Interviewer: A lone phenylalanine sits beside a nonpolar patch on our target, a bacterial CheW-like domain-containing protein.

The target sequence is: MANNISVVEDGKKQFIVVKIGSEQYGIDISYVDNIVRMQKITRVPKAQTYFKGIINLRGEIVPVMSIRTRMDLEPDVFTDVTRIIILKLEEHGVLGLIVDEVKEVVTLGPDEIDKVAYDARNSKSNFINGVGKHGEELISLFDTNSIIDESESV

The starting minibinder is: SMTEEQLQRFLSMFFLMFEGKGLSKQELIDLFDEVMSKVFIDNYGEVDYERLLDYKESYKKFLNREMPQ

In silico complex, binder last:
Amino acid sequence: MANNISVVEDGKKQFIVVKIGSEQYGIDISYVDNIVRMQKITRVPKAQTYFKGIINLRGEIVPVMSIRTRMDLEPDVFTDVTRIIILKLEEHGVLGLIVDEVKEVVTLGPDEIDKVAYDARNSKSNFINGVGKHGEELISLFDTNSIIDESESV
Amino acid sequence: SMTEEQLQRFLSMFFLMFEGKGLSKQELIDLFDEVMSKVFIDNYGEVDYERLLDYKESYKKFLNREMPQ
């Protein structure tokens, strides 16, 4: 059935639910390698503004991105529940993503996910490819690959 | 220390951090040297110059592939 730490059953997907600002988002757990606490971030001059810098995770050097800045939201406010989600991106390597809080893991089937078309006029929709239904709540689902879209240069 | 695979993934991401910024190959090399030196100091209290040179040579090779002059 499954041969890594995540389990997929009959088209179901697992998402890590995170808080970013006042809203909740789902990140497909198949992209998640680890979740770590905030640590010192070495700044990288002249980089894209949404890159906070780089960190050292037990000898591996990992770039760190602010999802708030990437989504053109209010500036980061770091607290004791702020987390860095370590993503493994097949074509780009490993990336740390700063989120305000990690809430839970949910499992959604195909009938619980509505696809969302890209809308260039809505900055939040640039990174969302679906909406998940979990009980009475709606969870915006990240398109993890679009977070590092090479067309985002300005 | 990073494995070769970890290093190559990092070099790719480091390059991407400056996409669209119009930096020259030499400017990218100088930034890499500066940032990695600070990473060594921040994490180990000193610069491992032998390893830094190895990483920098790897990045130069990467840049020669990505930025043909």

How do they meet?

Designer: Two binder helices cover the target's Phe51, Val44, Ile54, Ile61 and Pro63, with polar residues around the rim. All structures and binding effects here are computed, not measured, and may be mistaken. Each step alters the parent sequence, meaning the best binder so far.

Interviewer: Would you expect Met2→His, at the binder's N-terminus, to loosen its hold?

Designer: Yes, the predicted hold loosens. Methionine rests against target Glu60 and Ile61, whereas the shorter, more polar histidine finds no stable partner. Binder Gln6 also leaves Glu60.

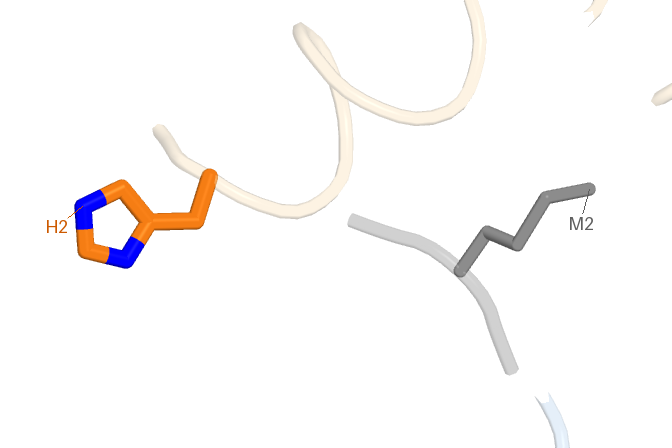
Met2→His with the old binder overlaid on the new pose, old side chain gray and new orange; target residues, blue in close-ups, are too distant to appear. In every panel, a dashed line is a polar contact in that particular model; the text follows the consensus of the predictions, so the two can differ.

Interviewer: Tell me whether Met17→Leu, in the first helix, improves affinity.

Designer: No, predicted affinity drops. Leucine keeps the backbone hydrogen bond to target Gln48 and still touches Val44 and Phe51, but loses Ala47 and Ile54. Methionine's flexible, unbranched chain probably fits better.

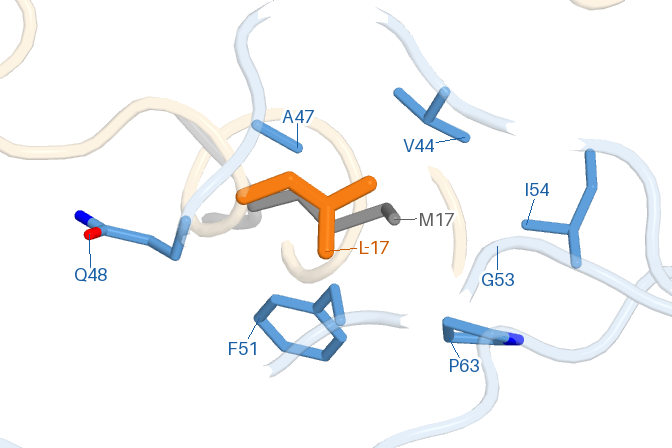
Met17→Leu among target Val44, Ala47, Gln48, Phe51 and Ile54.

Interviewer: Does Met17→Tyr/Lys21→Glu enhance binding?

Designer: No, it greatly reduces predicted binding. Tyrosine lies against target Tyr50, Phe51 and Met65, giving up Val44 and the backbone bond to Gln48. In the binder's loop, glutamate only grazes Gln48, where lysine packed. Either change could be responsible.

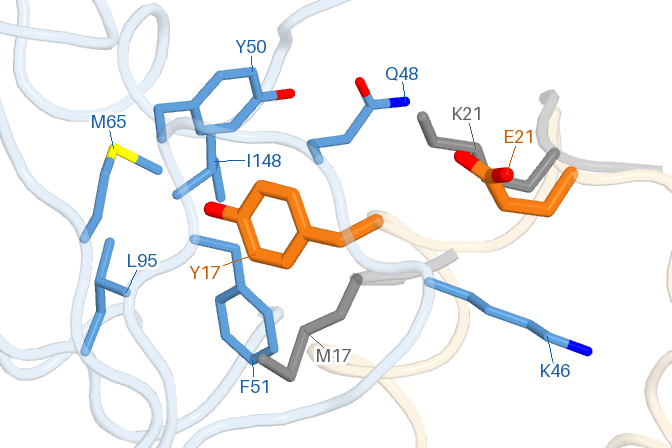
Met17→Tyr/Lys21→Glu near target Lys46, Gln48, Tyr50, Phe51 and Met65.

Interviewer: Would Leu23→Trp, in that loop, loosen the hold?

Designer: Yes, it loosens in the model. Both side chains touch target Lys46, but binder Leu31 now loses the target's Pro45 and Lys46, and binder Lys21 loses Gln48. The bulky ring may displace its neighbors.

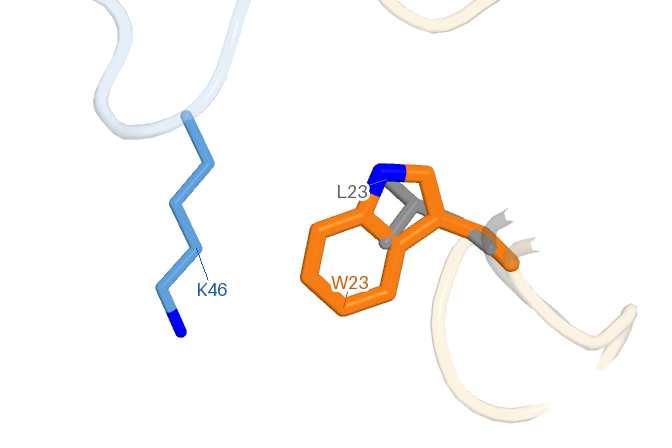
Leu23→Trp beside target Lys46.

Interviewer: Does affinity improve with Phe18→Lys/Glu19→Lys, where the first helix ends?

Designer: No, computed affinity falls sharply. Lys18 retains target Lys46 and Ala47 but loses Val44, and brings like charges together. Lys19 removes a possible repulsion with target Glu150, yet loses the backbone bond to Gln48. I can't separate their effects.

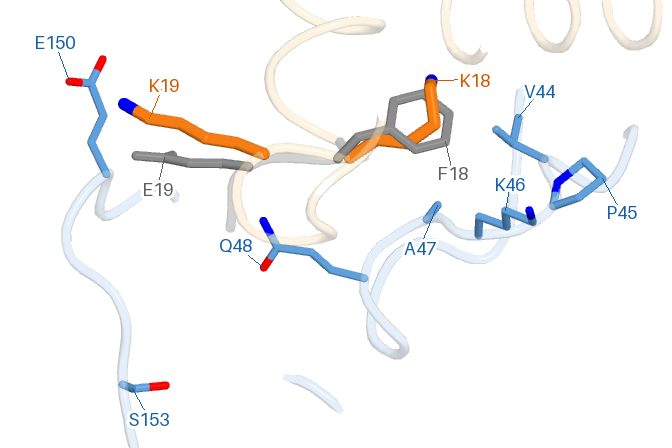
Phe18→Lys/Glu19→Lys near target Val44, Lys46, Ala47, Gln48 and Glu150.

Interviewer: Does the Arg9→Asn/Glu19→Leu variant enhance binding?

Designer: Yes, it enhances predicted binding and becomes the parent sequence. In the first helix, Asn9 gives up arginine's salt bridge to target Glu60, keeps Gly93 and adds His92. Leu19 loses the Gln48 bond but settles against target Glu150 and Ser153. Removing the negative charge there may help, though neither substitution is tested alone.

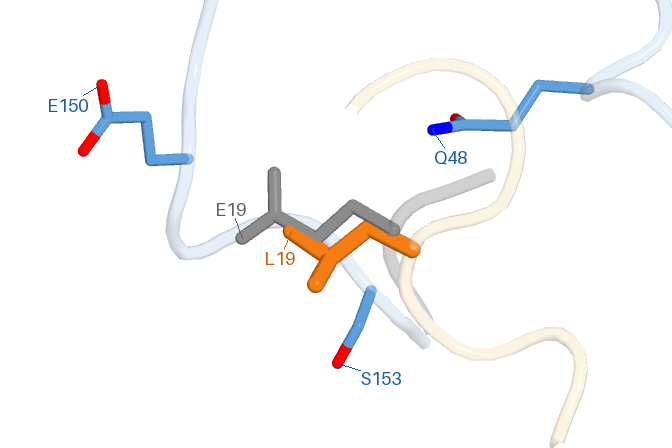
Glu19→Leu with target Gln48, Glu150 and Ser153.

Interviewer: On this parent sequence, would you expect Leu23→Trp to loosen the hold?

Designer: Yes, the predicted hold is much looser. Tryptophan packs against target Lys46, which leucine now only brushes. The second helix gains some contact, but binder Phe14, Leu19 and Lys21 lose the target's Ile54, Glu150 and Gln48, respectively. Again, the bulk seems to disturb other contacts.

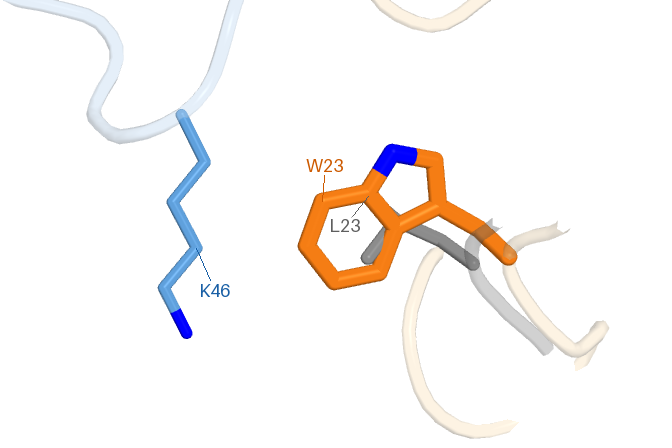
Leu23→Trp next to target Lys46.

Interviewer: Tell me whether Val39→Phe, in the second helix, improves affinity.

Designer: Yes, predicted affinity improves, and this is the new parent sequence. Valine touches target Thr42 and Ile54. Phenylalanine keeps both and reaches Ile55, Asn56 and Ile61, plausibly covering strand surface that valine leaves open. Binder Gln6 also gains a hydrogen bond to target Glu60.

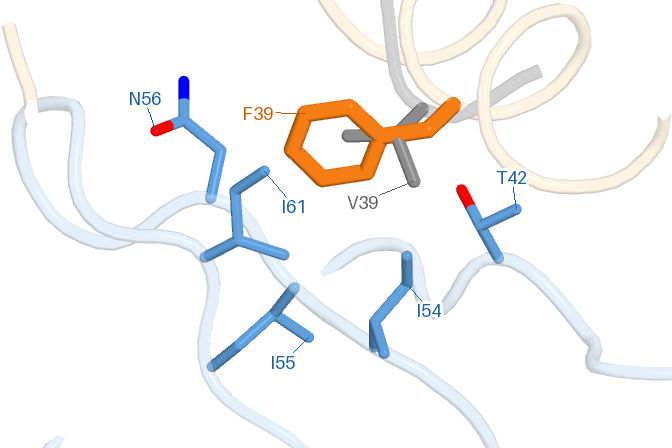
Val39→Phe against target Thr42, Ile54, Ile55, Asn56 and Ile61.

Interviewer: Does Met17→Trp enhance binding?

Designer: No, modelled binding is reduced. Tryptophan preserves methionine's contacts and adds target Gly53 and Ile54. However, binder Phe10 loses target Pro63, and binder Leu16 and Leu19 lose Gln48 and Glu150. The rigid ring may fit only at their expense.

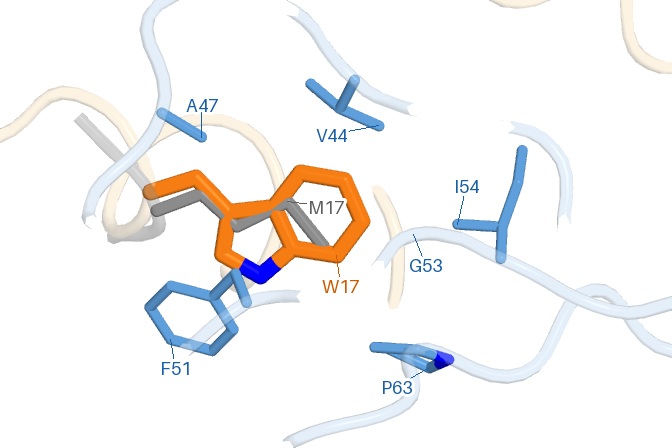
Met17→Trp among target Val44, Phe51, Gly53, Ile54 and Pro63.

Interviewer: Would Phe18→His/Leu31→His, one in each helix, loosen the hold?

Designer: Yes, the predicted hold loosens greatly, and the binder sits differently. Phe18 and Leu31 together cover the target loop from Val44 to Ala47, while neither histidine makes a lasting contact. That loop probably prefers nonpolar partners, though I can't apportion the loss.

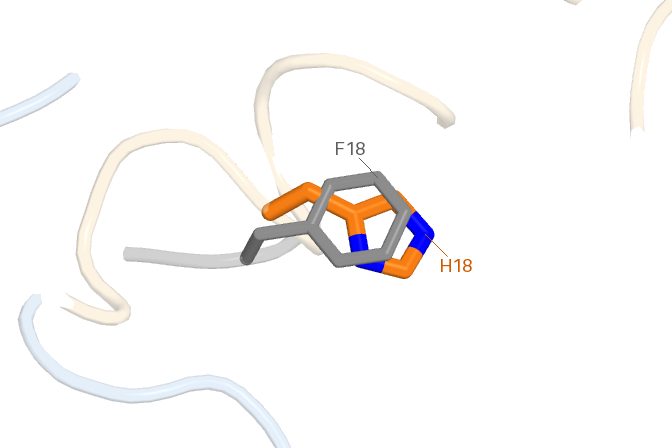
Phe18→His with the old binder overlaid on the new pose and no target residue near enough to draw.

Interviewer: Does Phe10→Glu/Asp42→Trp improve affinity?

Designer: No, predicted affinity drops steeply, again with a different pose. Phe10 covers target Ile54, Ile61 and Pro63, an unlikely home for a charge, and glutamate ends up just grazing Ser153. In the second helix, Asp42 meets target Lys40 and hydrogen-bonds to Thr42, whereas tryptophan holds nothing steadily. Both losses could matter.

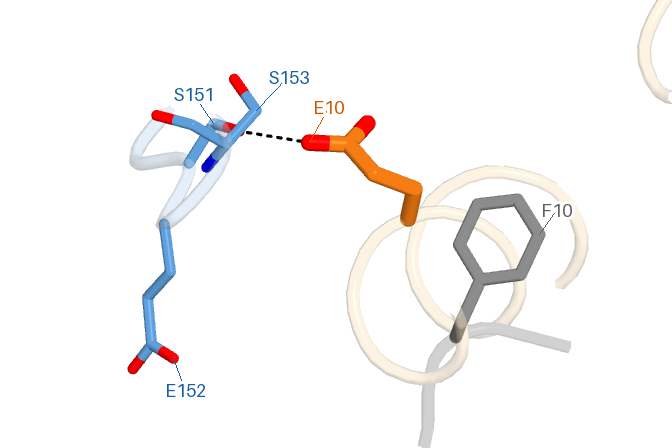
Phe10→Glu near target Ser151, Glu152 and Ser153, with the old binder overlaid on the new pose.

Interviewer: Does the Phe39→Ile variant enhance binding?

Designer: No, it reduces predicted binding. Isoleucine keeps target Thr42, Ile54 and Ile61 but misses Ile55 and Asn56, and binder Gln6 loses its bond to Glu60. As with valine, being nonpolar seems insufficient without the ring's reach.

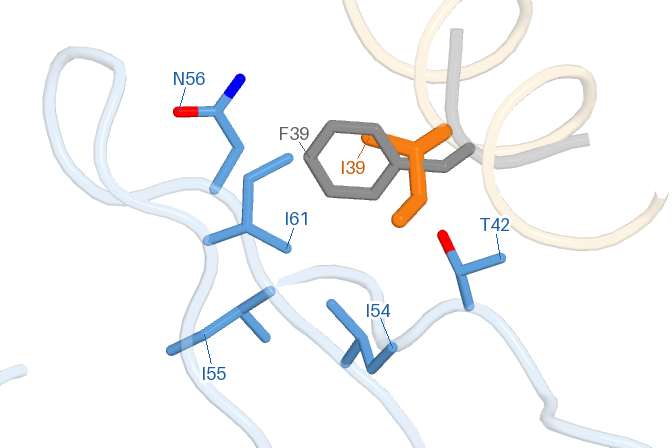
Phe39→Ile beside target Thr42, Ile54, Ile55, Asn56 and Ile61.

Interviewer: Would you expect Leu16→Ile, in the first helix, to loosen the hold?

Designer: No, the predicted hold is about unchanged, so the parent sequence stays. The backbone bond to target Gln48 survives, and isoleucine adds contact with Ile148 and Glu150. Those additions bring no evident benefit.

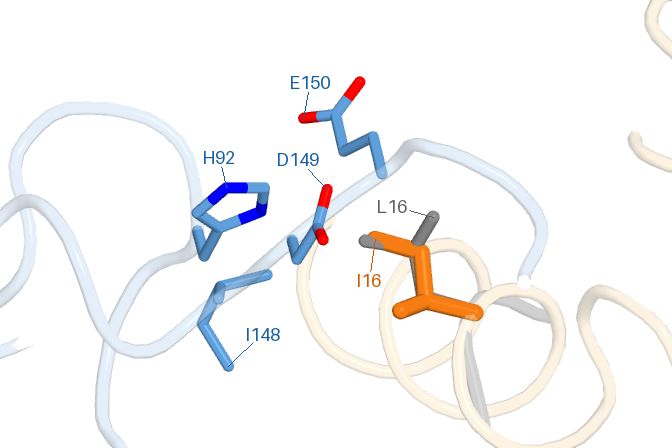
Leu16→Ile near target His92, Ile148, Asp149 and Glu150.

Interviewer: Tell me whether Met13→Trp, a turn earlier, improves affinity.

Designer: No, computed affinity is roughly steady, and methionine stays. Tryptophan keeps target Phe51, Pro63, His92 and Ile148, adds Leu89 and Leu95, and hydrogen-bonds to the backbone of His92 and Val94. Binder Phe10 and Leu19 lose target Pro63 and Glu150, perhaps cancelling the gain.

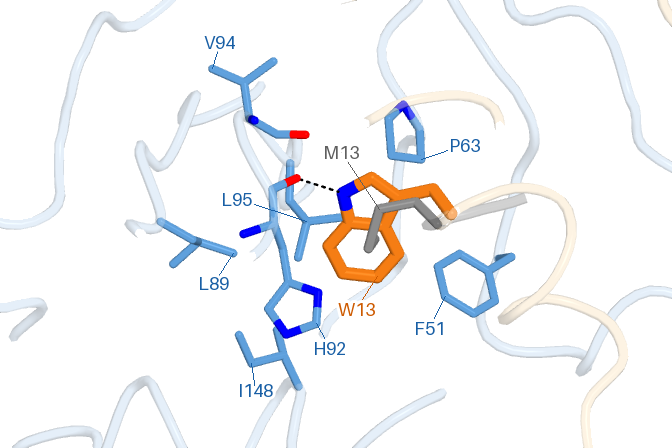
Met13→Trp among target Phe51, Pro63, Leu89, His92, Val94, Leu95 and Ile148.

Interviewer: Does Met17→Arg/Phe39→Thr enhance binding?

Designer: No, predicted binding is far weaker, and the binder shifts. Arginine abandons target Val44, Phe51 and Pro63, only skimming rim residues such as Asp149. Threonine hydrogen-bonds to target Thr42 and, through backbone, Asn56, but loses Ile55 and Ile61. Together they probably sacrifice too much nonpolar packing.

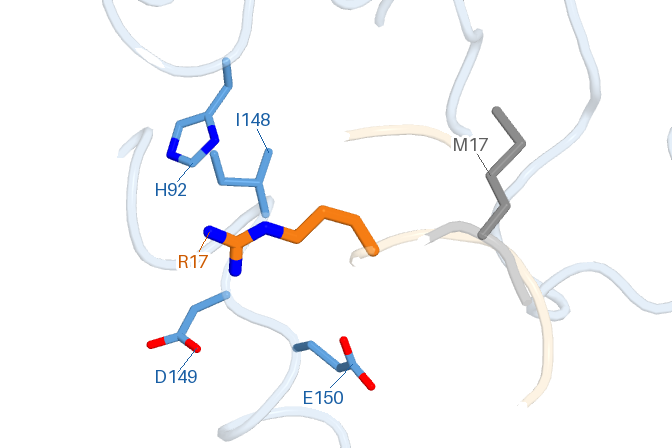
Met17→Arg near target His92, Ile148, Asp149 and Glu150, with the old binder overlaid on the new pose.

Interviewer: Would Met13→Phe/Leu19→Lys loosen the hold?

Designer: No, the modelled hold is much the same, and neither substitution is kept. Phenylalanine retains methionine's partners and adds target Leu95. Lysine keeps target Glu150, loses Glu152 and gains a backbone bond to Gln48. Meanwhile, binder Leu16 loses its own Gln48 bond and Phe10 loses target Pro63, so the changes may balance.

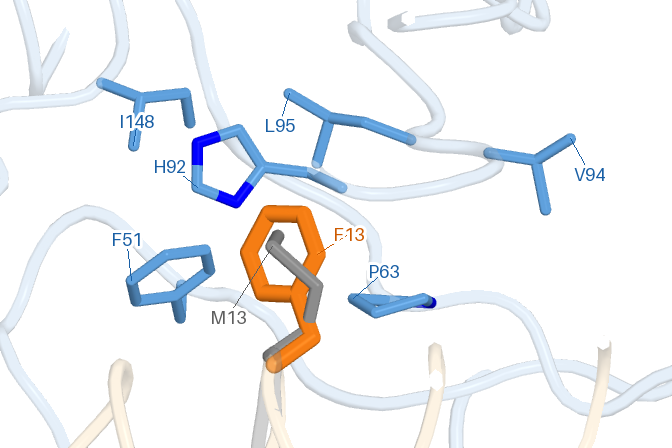
Met13→Phe among target Phe51, Pro63, His92, Leu95 and Ile148.

Interviewer: Which design comes out best, and what does this target want?

Designer: The best carries Arg9→Asn/Glu19→Leu/Val39→Phe and is predicted to bind better than the start, with a confidently modelled interface.

Its sequence is: SMTEEQLQNFLSMFFLMFLGKGLSKQELIDLFDEVMSKFFIDNYGEVDYERLLDYKESYKKFLNREMPQ

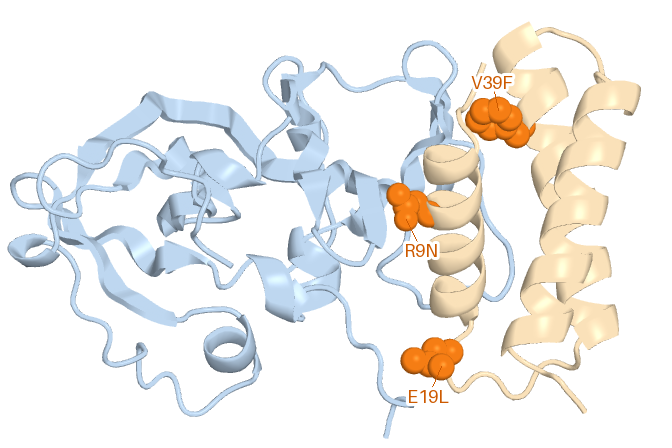
The final complex, with the target pale blue, the binder pale orange and the side chains that differ from the start as orange spheres.

Designer: The predictions favor a closely fitted nonpolar center. Binder position 39 does best with phenylalanine across the target's Ile54 to Asn56 and Ile61. Position 17 prefers methionine against target Val44, Phe51 and Pro63, with its backbone bonded to Gln48. Binder Phe10, Phe18 and Leu31 look worth keeping nonpolar, though that evidence comes from paired substitutions.

At the rim, the predictions favor Met2 over histidine, and Asn9 with Leu19 over the original charged pair. Binder Asp42 suits target Lys40 and Thr42, though it is never changed alone. Position 13 tolerates aromatic rings, and position 16 accepts isoleucine. They disfavor tryptophan at 23, polar or charged residues over the nonpolar patch, and bulk that gains contacts by displacing its neighbors.